How does a binder grip a surface where oily side chains lie among charged ones and a strand offers bare backbone for hydrogen bonding? That is the problem posed by this site on the PH domain of FYVE, RhoGEF and PH domain-containing protein 3 from Pongo abelii.

Target sequence: ELIKEGQIQKLSAKNGTPQDRHLFLFNSMILYCVPKLRLMGQKFSVREKMDISGLQVQDIVKPNTAHTFIITGRKRSLELQTRTEEEKKEWIQIIQATIE

Starting nanobody: EVQLVESGGGVVQPGGSLRLSCAASGFTLSNHMMYWYRQAAGIERELIASIRFSGETAYVDSVKGRFTISRDNSENTMYLQMNSLRAEDTGLYYCAKAKIYISVGRHVVRAEPDVWGQGTLVTVSS

In silico complex, binder last:
Amino acid sequence: ELIKEGQIQKLSAKNGTPQDRHLFLFNSMILYCVPKLRLMGQKFSVREKMDISGLQVQDIVKPNTAHTFIITGRKRSLELQTRTEEEKKEWIQIIQATIE
Amino acid sequence: EVQLVESGGGVVQPGGSLRLSCAASGFTLSNHMMYWYRQAAGIERELIASIRFSGETAYVDSVKGRFTISRDNSENTMYLQMNSLRAEDTGLYYCAKAKIYISVGRHVVRAEPDVWGQGTLVTVSS
């Protein structure tokens, strides 16, 4: 069952540049997706399926980087950025509640 | 029961403005991707604007800069402000609630309408 979805930025591990992404949070998984821009957010290519089992979420405070957090799954970590601090806190809260 | 009811349509002169409303019941509007579509006579419905769970909006080029989608979560209502209206904007305007479909074998997610309103007619004529 879908719990939350929304646009999010993924910070490139190479150079820190924000990249447009989309998250779908379900009770058992997160789908980490690239939106198909020509379709106004109607179609998304899945880049990563991250199981809720074993997932960790961490608030991050970095110099010169605002509204960021990390989700860590079995295979990799994703450093994510939202538009506002309120949006970040909403994501962290709902993801943490879904883990528990 | 999930329902969407559009209102605010009418007759307006070219260059005029209208604000359409989409009142939702049976679900929380801000927890879903929501769409505005329009349908001119003899043509299939076309997607013209969307608003995401996060509040982010997107528009097709033909309405960008003229139409603004917004929502009022306390009223569980989405709006479409239409400015600088043109004759080609004439048609039935529908709001829709998206449902998420996952194609596991193709690694694709689609957000497609599953609930529609009845439509509200907008006529732009001199």
């Amino acid at each position: 069952e879908l719990i939350k979805e929304g646009q999010i930025q993924k910070l490139s591990a190479k150079n820190g540049t924000p990249q447009d992404r989309h998250l779908f949070l379900f009770n058992s998984m997160i789908l980490y997706c690239v939106p198909k821009l020509r379709l106004m957010g109607q179609k998304f290519s899945v880049r990563e399926k991250m199981d809720i089992s074993g997932l960790q979420v961490q608030d991050i405070v970095k110099p010169n980087t605002a509204h960021t957090f990390i989700i860590t799954g079995r295979k990799r970590s994703l450093e994510l950025q939202t538009r506002t601090e309120e949006e970040k806190k909403e994501w962290i809260q709902i993801i943490q509640a879904t883990i528990e | 029961e999930v329902q969407l009811v559009e209102s605010g349509g009418g007759v307006v002169q070219p260059g005029g403005s209208l604000r359409l409303s989409c009142a939702a019941s049976g679900f929380t509007l801000s927890n879903h991707m929501m769409y505005w579509y329009r349908q001119a006579a003899g043509i299939e419905r076309e997607l013209i604007a969307s608003i995401r769970f996060s509040g982010e909006t997107a528009y097709v080029d033909s309405v960008k800069g003229r139409f603004t989608i917004s929502r009022d979560n306390s009223e569980n209502t989405m709006y479409l402000q239409m400015n600088s209206l043109r004759a080609e904007d004439t048609g039935l305007y529908y709001c829709a609630k998206a449902k998420i479909y996952i194609s596991v074998g193709r690694h694709v997610v689609r957000a497609e309408p599953d609930v529609w309103g009845q439509g509200t007619l907008v006529t732009v004529s001199s």

All structures and outcomes here are computed predictions, so real binding may differ. Numbering is sequential along each chain. Changes are always in the binder, and each mutant is built from and compared with the reference, the best design so far.

In CDR2, R52 rests on target H22, while S54 grazes target E5 and E87. Does R52F+S54D outperform the reference at predicted binding?

No, it underperforms. No reliable complex emerges, so contacts cannot explain the loss.

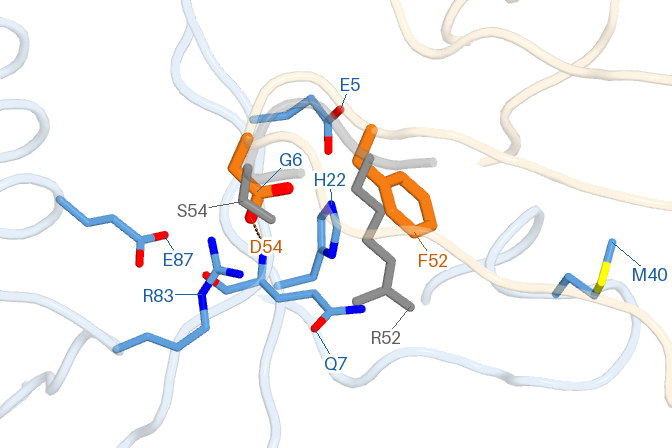
R52F+S54D near target E5, H22 and E87, with old side chains gray, new ones orange and target residues blue. The close-ups each come from a single predicted structure, whose polar contacts are dashed; the text counts only contacts that most of the models share.

S50 hydrogen-bonds to the backbone of target M40. In CDR3, I100 and V109 touch target F24, and V109 and A111 pair backbones with target F44 and Q42. Does S50A+I100G+V109W+A111G weaken the interaction?

Yes, it greatly weakens the predicted interaction, leaving the placement uncertain. The glycines may loosen CDR3, or tryptophan may crowd it.

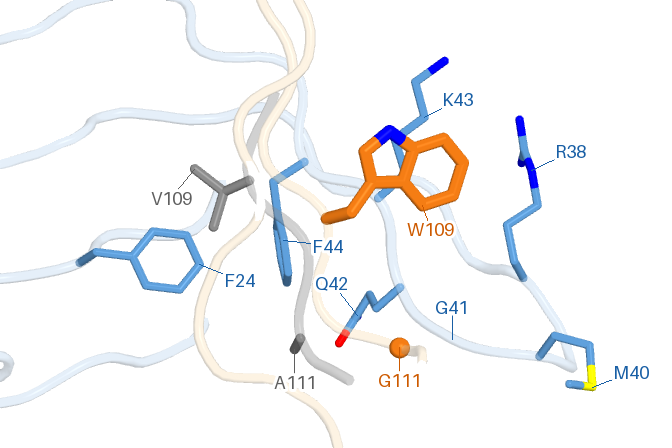
V109W+A111G near target F24, Q42 and F44.

S50 and A111 bond to the target backbone at M40 and Q42. Is S50N+A111V better, worse or the same for binding?

The same, as modelled. N50 keeps its bond and leans on target M40, while V111 keeps its own and meets target F24, Q42 and F44. Binder M33 leaves target F44, perhaps offsetting the gain.

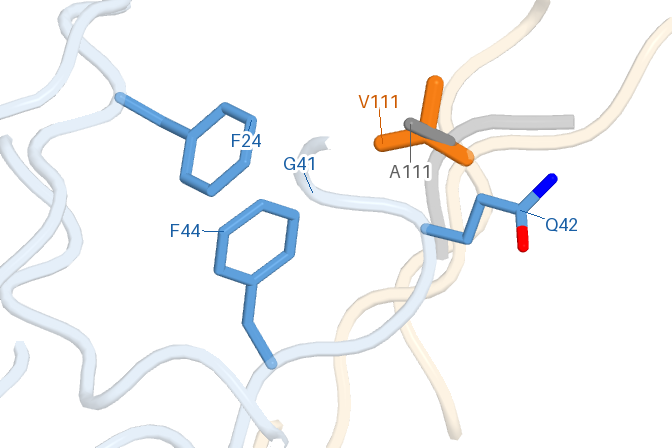
A111V beside target F24, Q42 and F44.

CDR1's M33 touches target E5 and F44, E56 forms a salt bridge with target R83, and S54 and R110 make only glancing contact. Does M33K+S54K+E56W+R110Y outperform the reference?

No, it is predicted to underperform, with no dependable binding geometry. Losing the salt bridge or putting charge near target F44 could contribute.

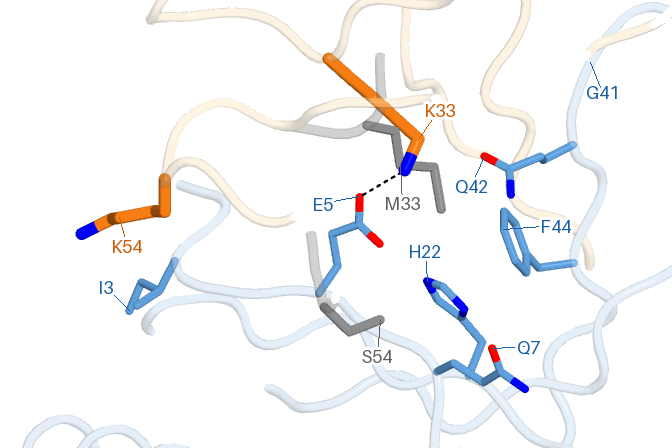
M33K+S54K near target E5, Q7 and F44.

Y35 lies against target Q42, and S54 skims target E5 and E87. Does Y35W+S54K weaken the interaction?

Yes, it weakens the modelled interaction. Lysine might seem suited to those acidic neighbours, but the complex is too uncertain to reveal what costs binding.

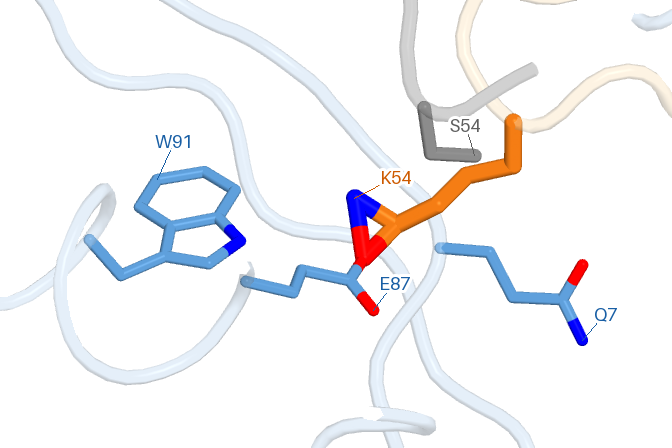
S54K near target Q7 and E87.

H32 has no stable partner and S54 hardly any, whereas Y35 meets target Q42 and E56 meets target Q7 and R83. Is H32D+Y35L+S54Y+E56D better, worse or the same?

Far worse in the prediction, with no settled placement. The shorter side chains at 35 and 56 may fall short of their partners.

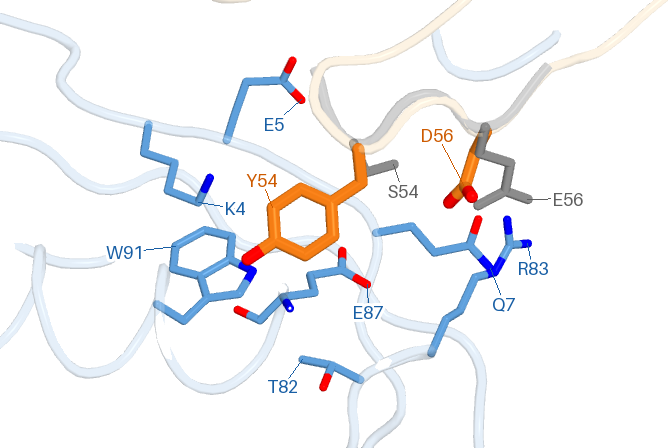
S54Y+E56D laid onto the reference pose, near target E5, R83 and E87.

S50 bonds to target M40, while F53 covers target K4 and E5 and bonds to E5 through its backbone. Does S50L+F53K outperform the reference?

No, they are predicted to perform alike. L50 touches target Q42, K53 bonds to the backbone of target I3, and R52 gains a salt bridge with target E5. Contacts lost at target Q42 and F44 may cancel these gains.

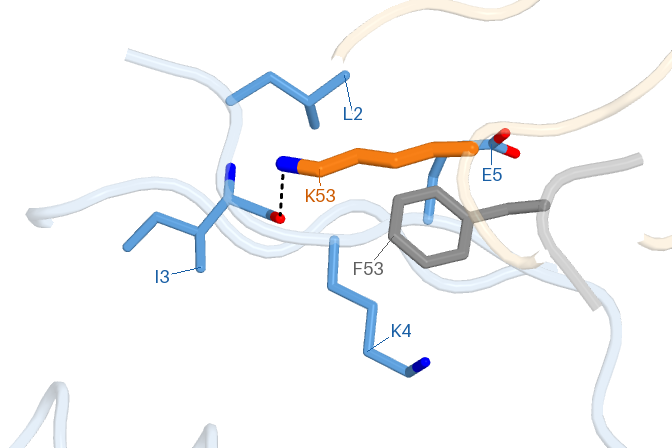
F53K beside target I3, K4 and E5.

F53 rests on target K4 and E5, and S54 brushes target E5 and E87. Does F53L+S54R weaken the interaction?

No, the computed interaction is essentially unaffected. L53 still touches target E5. R54 forms a salt bridge with target E90 but approaches positively charged target K4, so attraction and repulsion may balance.

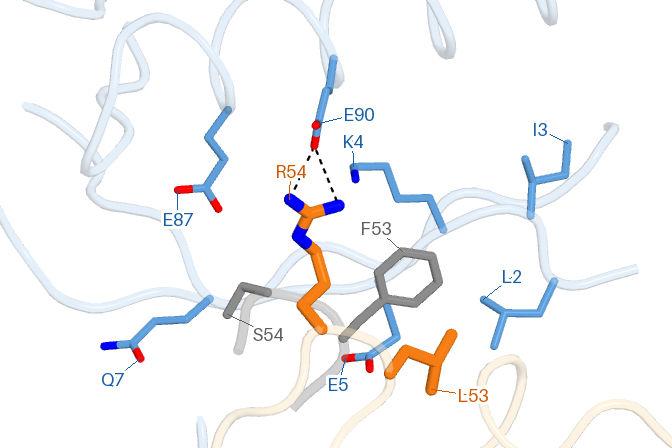
F53L+S54R near target K4, E5 and E90.

Y35, F53 and E56 engage target Q42, E5 and R83 respectively, while R110 grazes target Q42 and K43. Is Y35F+F53W+E56K+R110S better, worse or the same?

Worse, by prediction, and its position on the target is unresolved. Reversing the charge opposite target R83 is one plausible cause.

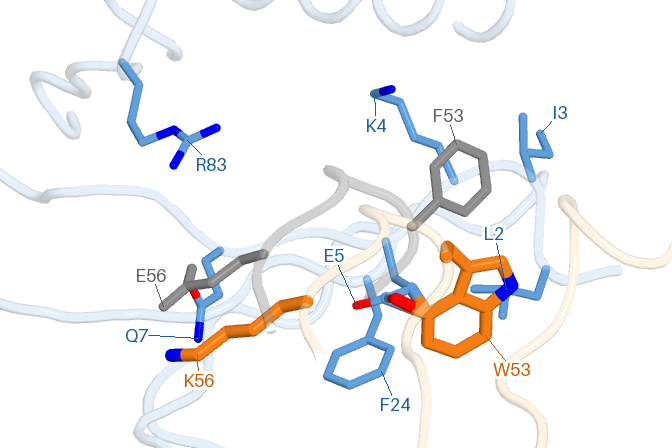
F53W+E56K near target E5, Q7 and R83.

M33 touches target E5 and F44, R52 touches target H22, S54 skims the surface, and H107 pairs backbones with target V46. Does M33I+R52F+S54D+H107G outperform the reference?

No, it is expected to underperform, and it yields no trustworthy contacts. It includes R52F+S54D, which already loses as a pair.

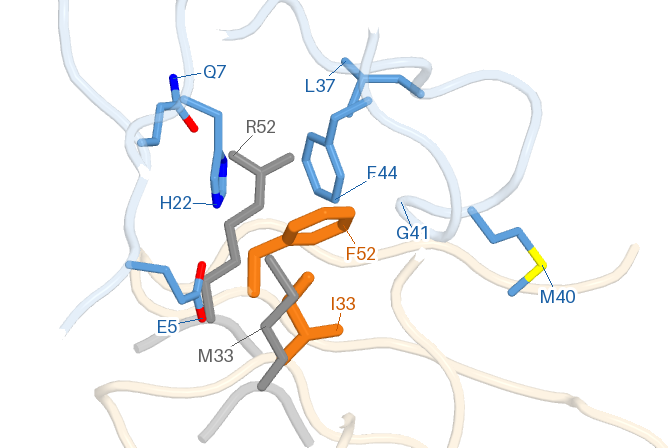
M33I+R52F near target E5, H22 and F44.

H107 and A111 hold target V46 and Q42 backbone to backbone. Does H107N+A111L weaken the interaction?

No, the predicted interaction is essentially unaffected. Both bonds survive, as main-chain bonds often can. L111 adds packing against target Q42 and F44, possibly offset as M33 leaves target F44 and R52 leaves target H22.

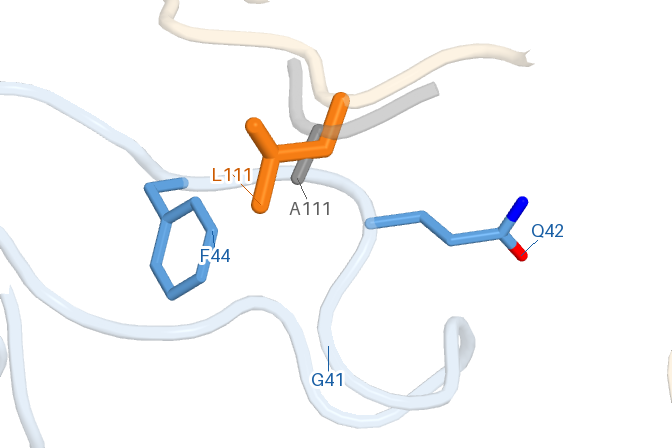
A111L beside target Q42 and F44.

R52 touches target H22, F53 covers target K4 and E5, E56 pairs with target R83, and A111 bonds to target Q42. Is R52F+F53M+E56I+A111L better, worse or the same?

Better in predicted binding, and it becomes the reference. F52 spreads across target E5, H22, G41 and F44, M53 meets target L2 and E5, I56 touches target Q7, and L111 lies against target Q42 and F44. The S54 backbone gains a bond to target E5.

Broader nonpolar packing seems to outweigh losing the salt bridge and framework Y37's bond to target Q42, though no single change can claim the credit.

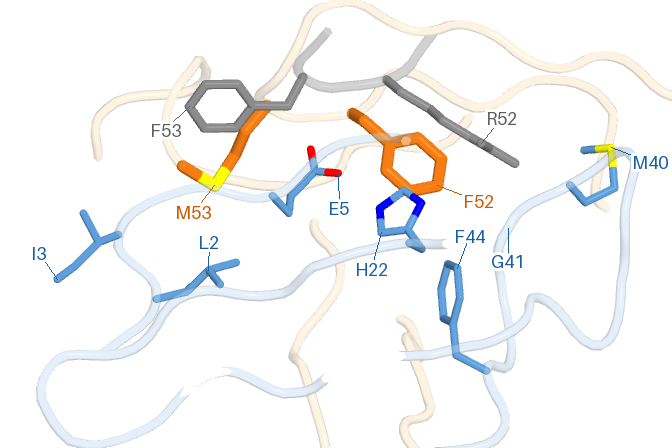
R52F+F53M near target L2, E5, H22 and F44.

L29 has no lasting contact, F52 and M53 cover the patch around target E5, and H107 bonds to target V46. Does L29I+F52Y+M53R+H107L outperform the reference?

No, it underperforms by a wide predicted margin. Y52 retains only target E5, R53 trades its packing for a bond to the backbone of target L2, and S54 loses its backbone bond. L107 stays paired with target V46, so the added polarity in CDR2 is the likelier cause.

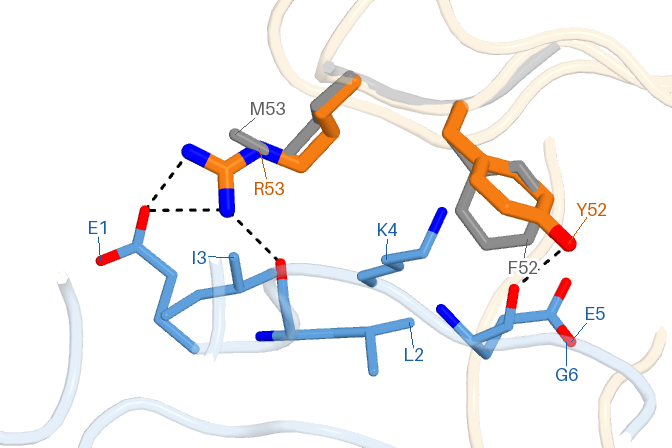
F52Y+M53R near target L2 and E5, with the old binder laid onto the new pose.

N31 has no regular partner, and H107 holds target V46 only by its backbone. Does N31R+H107L weaken the interaction?

No, the modelled interaction tightens, and both changes enter the reference. R31 bonds to the backbone of target L2 and I3, L107 adds packing against target V46, and Y37 regains its bond to target Q42. Arginine's reach and leucine's nonpolar fit with valine may both help.

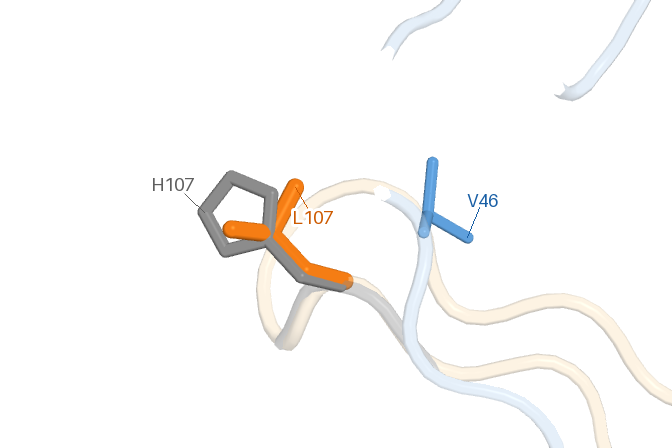
H107L beside target V46.

S54 now holds target E5 through both backbone and side chain, and R110 lies along target K43. Is S54E+R110S better, worse or the same?

Worse, as computed. E54 forms a salt bridge with target K4 but sits near acidic target E87, and S110 scarcely reaches the target. F52 loses target E5 and F44, suggesting that the new bridge cannot repay a disturbed CDR2.

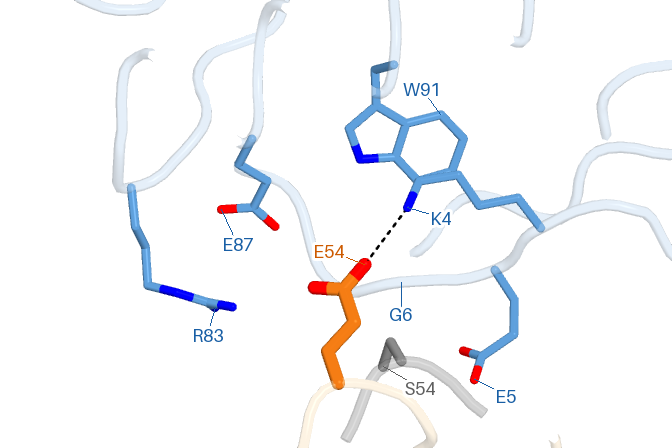
S54E near target K4, E5 and E87.

With S54 bonded to target E5 and R110 against target K43, does S54E+R110N outperform the reference?

No, it underperforms in the prediction. E54 bonds to the backbone of target Q7 but faces the like charge of target E5, and F52 again loses target F44. Since N110 preserves contact with target K43, suspicion falls on the glutamate.

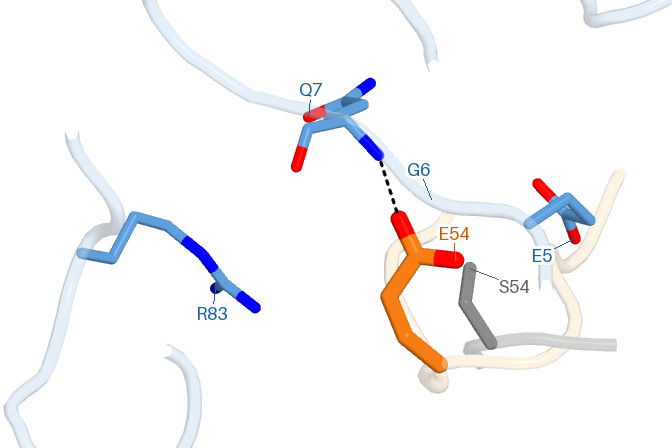
S54E near target E5, G6 and Q7.

In CDR3, I102 sits on target F26 and L31, while V104 has no consistent contact. Does I102V+V104L weaken the interaction?

No, the predicted interaction tightens, and this mutant becomes the reference. V102 keeps both partners, and L104 reaches target K49. The longer leucine probably benefits from lysine's hydrocarbon stem, although the changes are not tested separately.

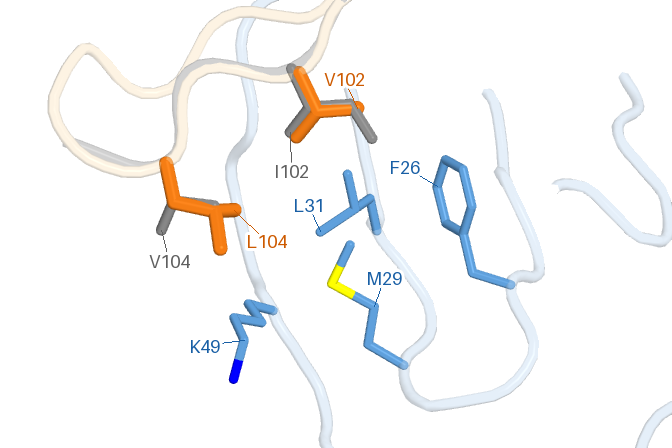
I102V+V104L near target F26, L31 and K49.

M33 now touches target L2, while L111 both bonds to and rests on target Q42. Is M33E+L111E better, worse or the same?

Far worse in predicted binding, with no credible docked arrangement. Carboxylates are costly to strip of water, which may make them poor substitutes at these packing positions.

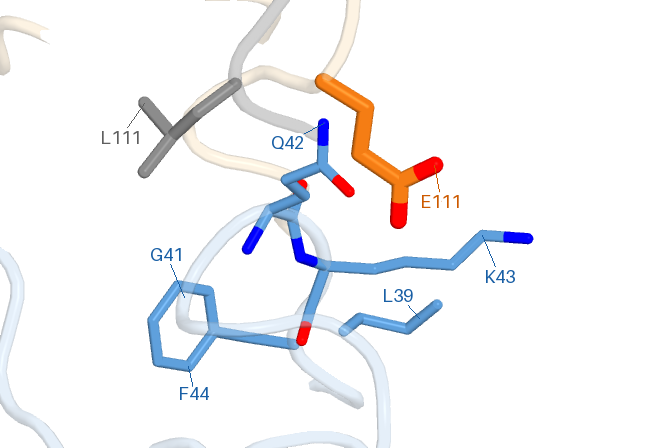
L111E laid onto the reference pose, near target Q42 and F44.

Which design comes out best overall?

It carries N31R+R52F+F53M+E56I+I102V+V104L+H107L+A111L. It is predicted to bind far better than the start, with a confidently modelled interface.

Its sequence: EVQLVESGGGVVQPGGSLRLSCAASGFTLSRHMMYWYRQAAGIERELIASIFMSGITAYVDSVKGRFTISRDNSENTMYLQMNSLRAEDTGLYYCAKAKIYVSLGRLVVRLEPDVWGQGTLVTVSS

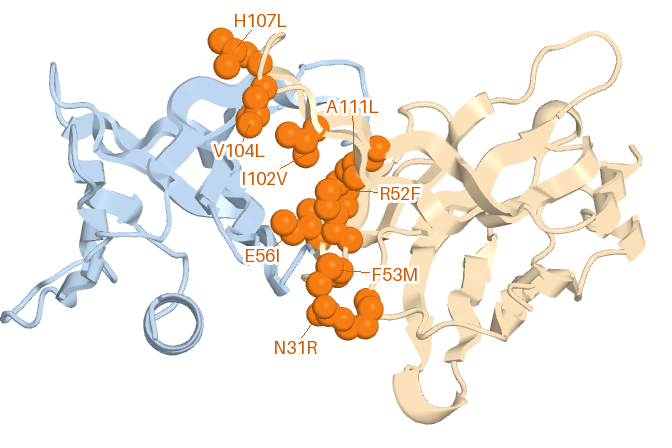
The whole final complex, with the target pale blue, the binder pale orange and side chains that differ from the start as orange spheres.

What does this target want from a binder?

The predictions favor backbone pairing surrounded by nonpolar packing. Binder positions 107, 109 and 111 pair with target V46, F44 and Q42, with leucine adding side-chain contact at either end. Aliphatic residues at 100, 102 and 109 cover target F24, F26 and L31, and L104 reaches target K49. Binder Y37, L47, S50, A58 and V60 hold the target loop around M40 and Q42.

In CDR2, the favored combination is phenylalanine at 52, methionine at 53, isoleucine at 56 and a small serine at 54 bonding to target E5. The case for R31 is less clear, since its bonds do not persist in the final complex.

The predictions discourage acidic residues at 54, added polarity at 52 and 53 together, paired acids at 33 and 111, and glycines combined with a bulky 109 in CDR3. Each warning comes from mutants with several changes, so it applies more firmly to the combination than to any one residue.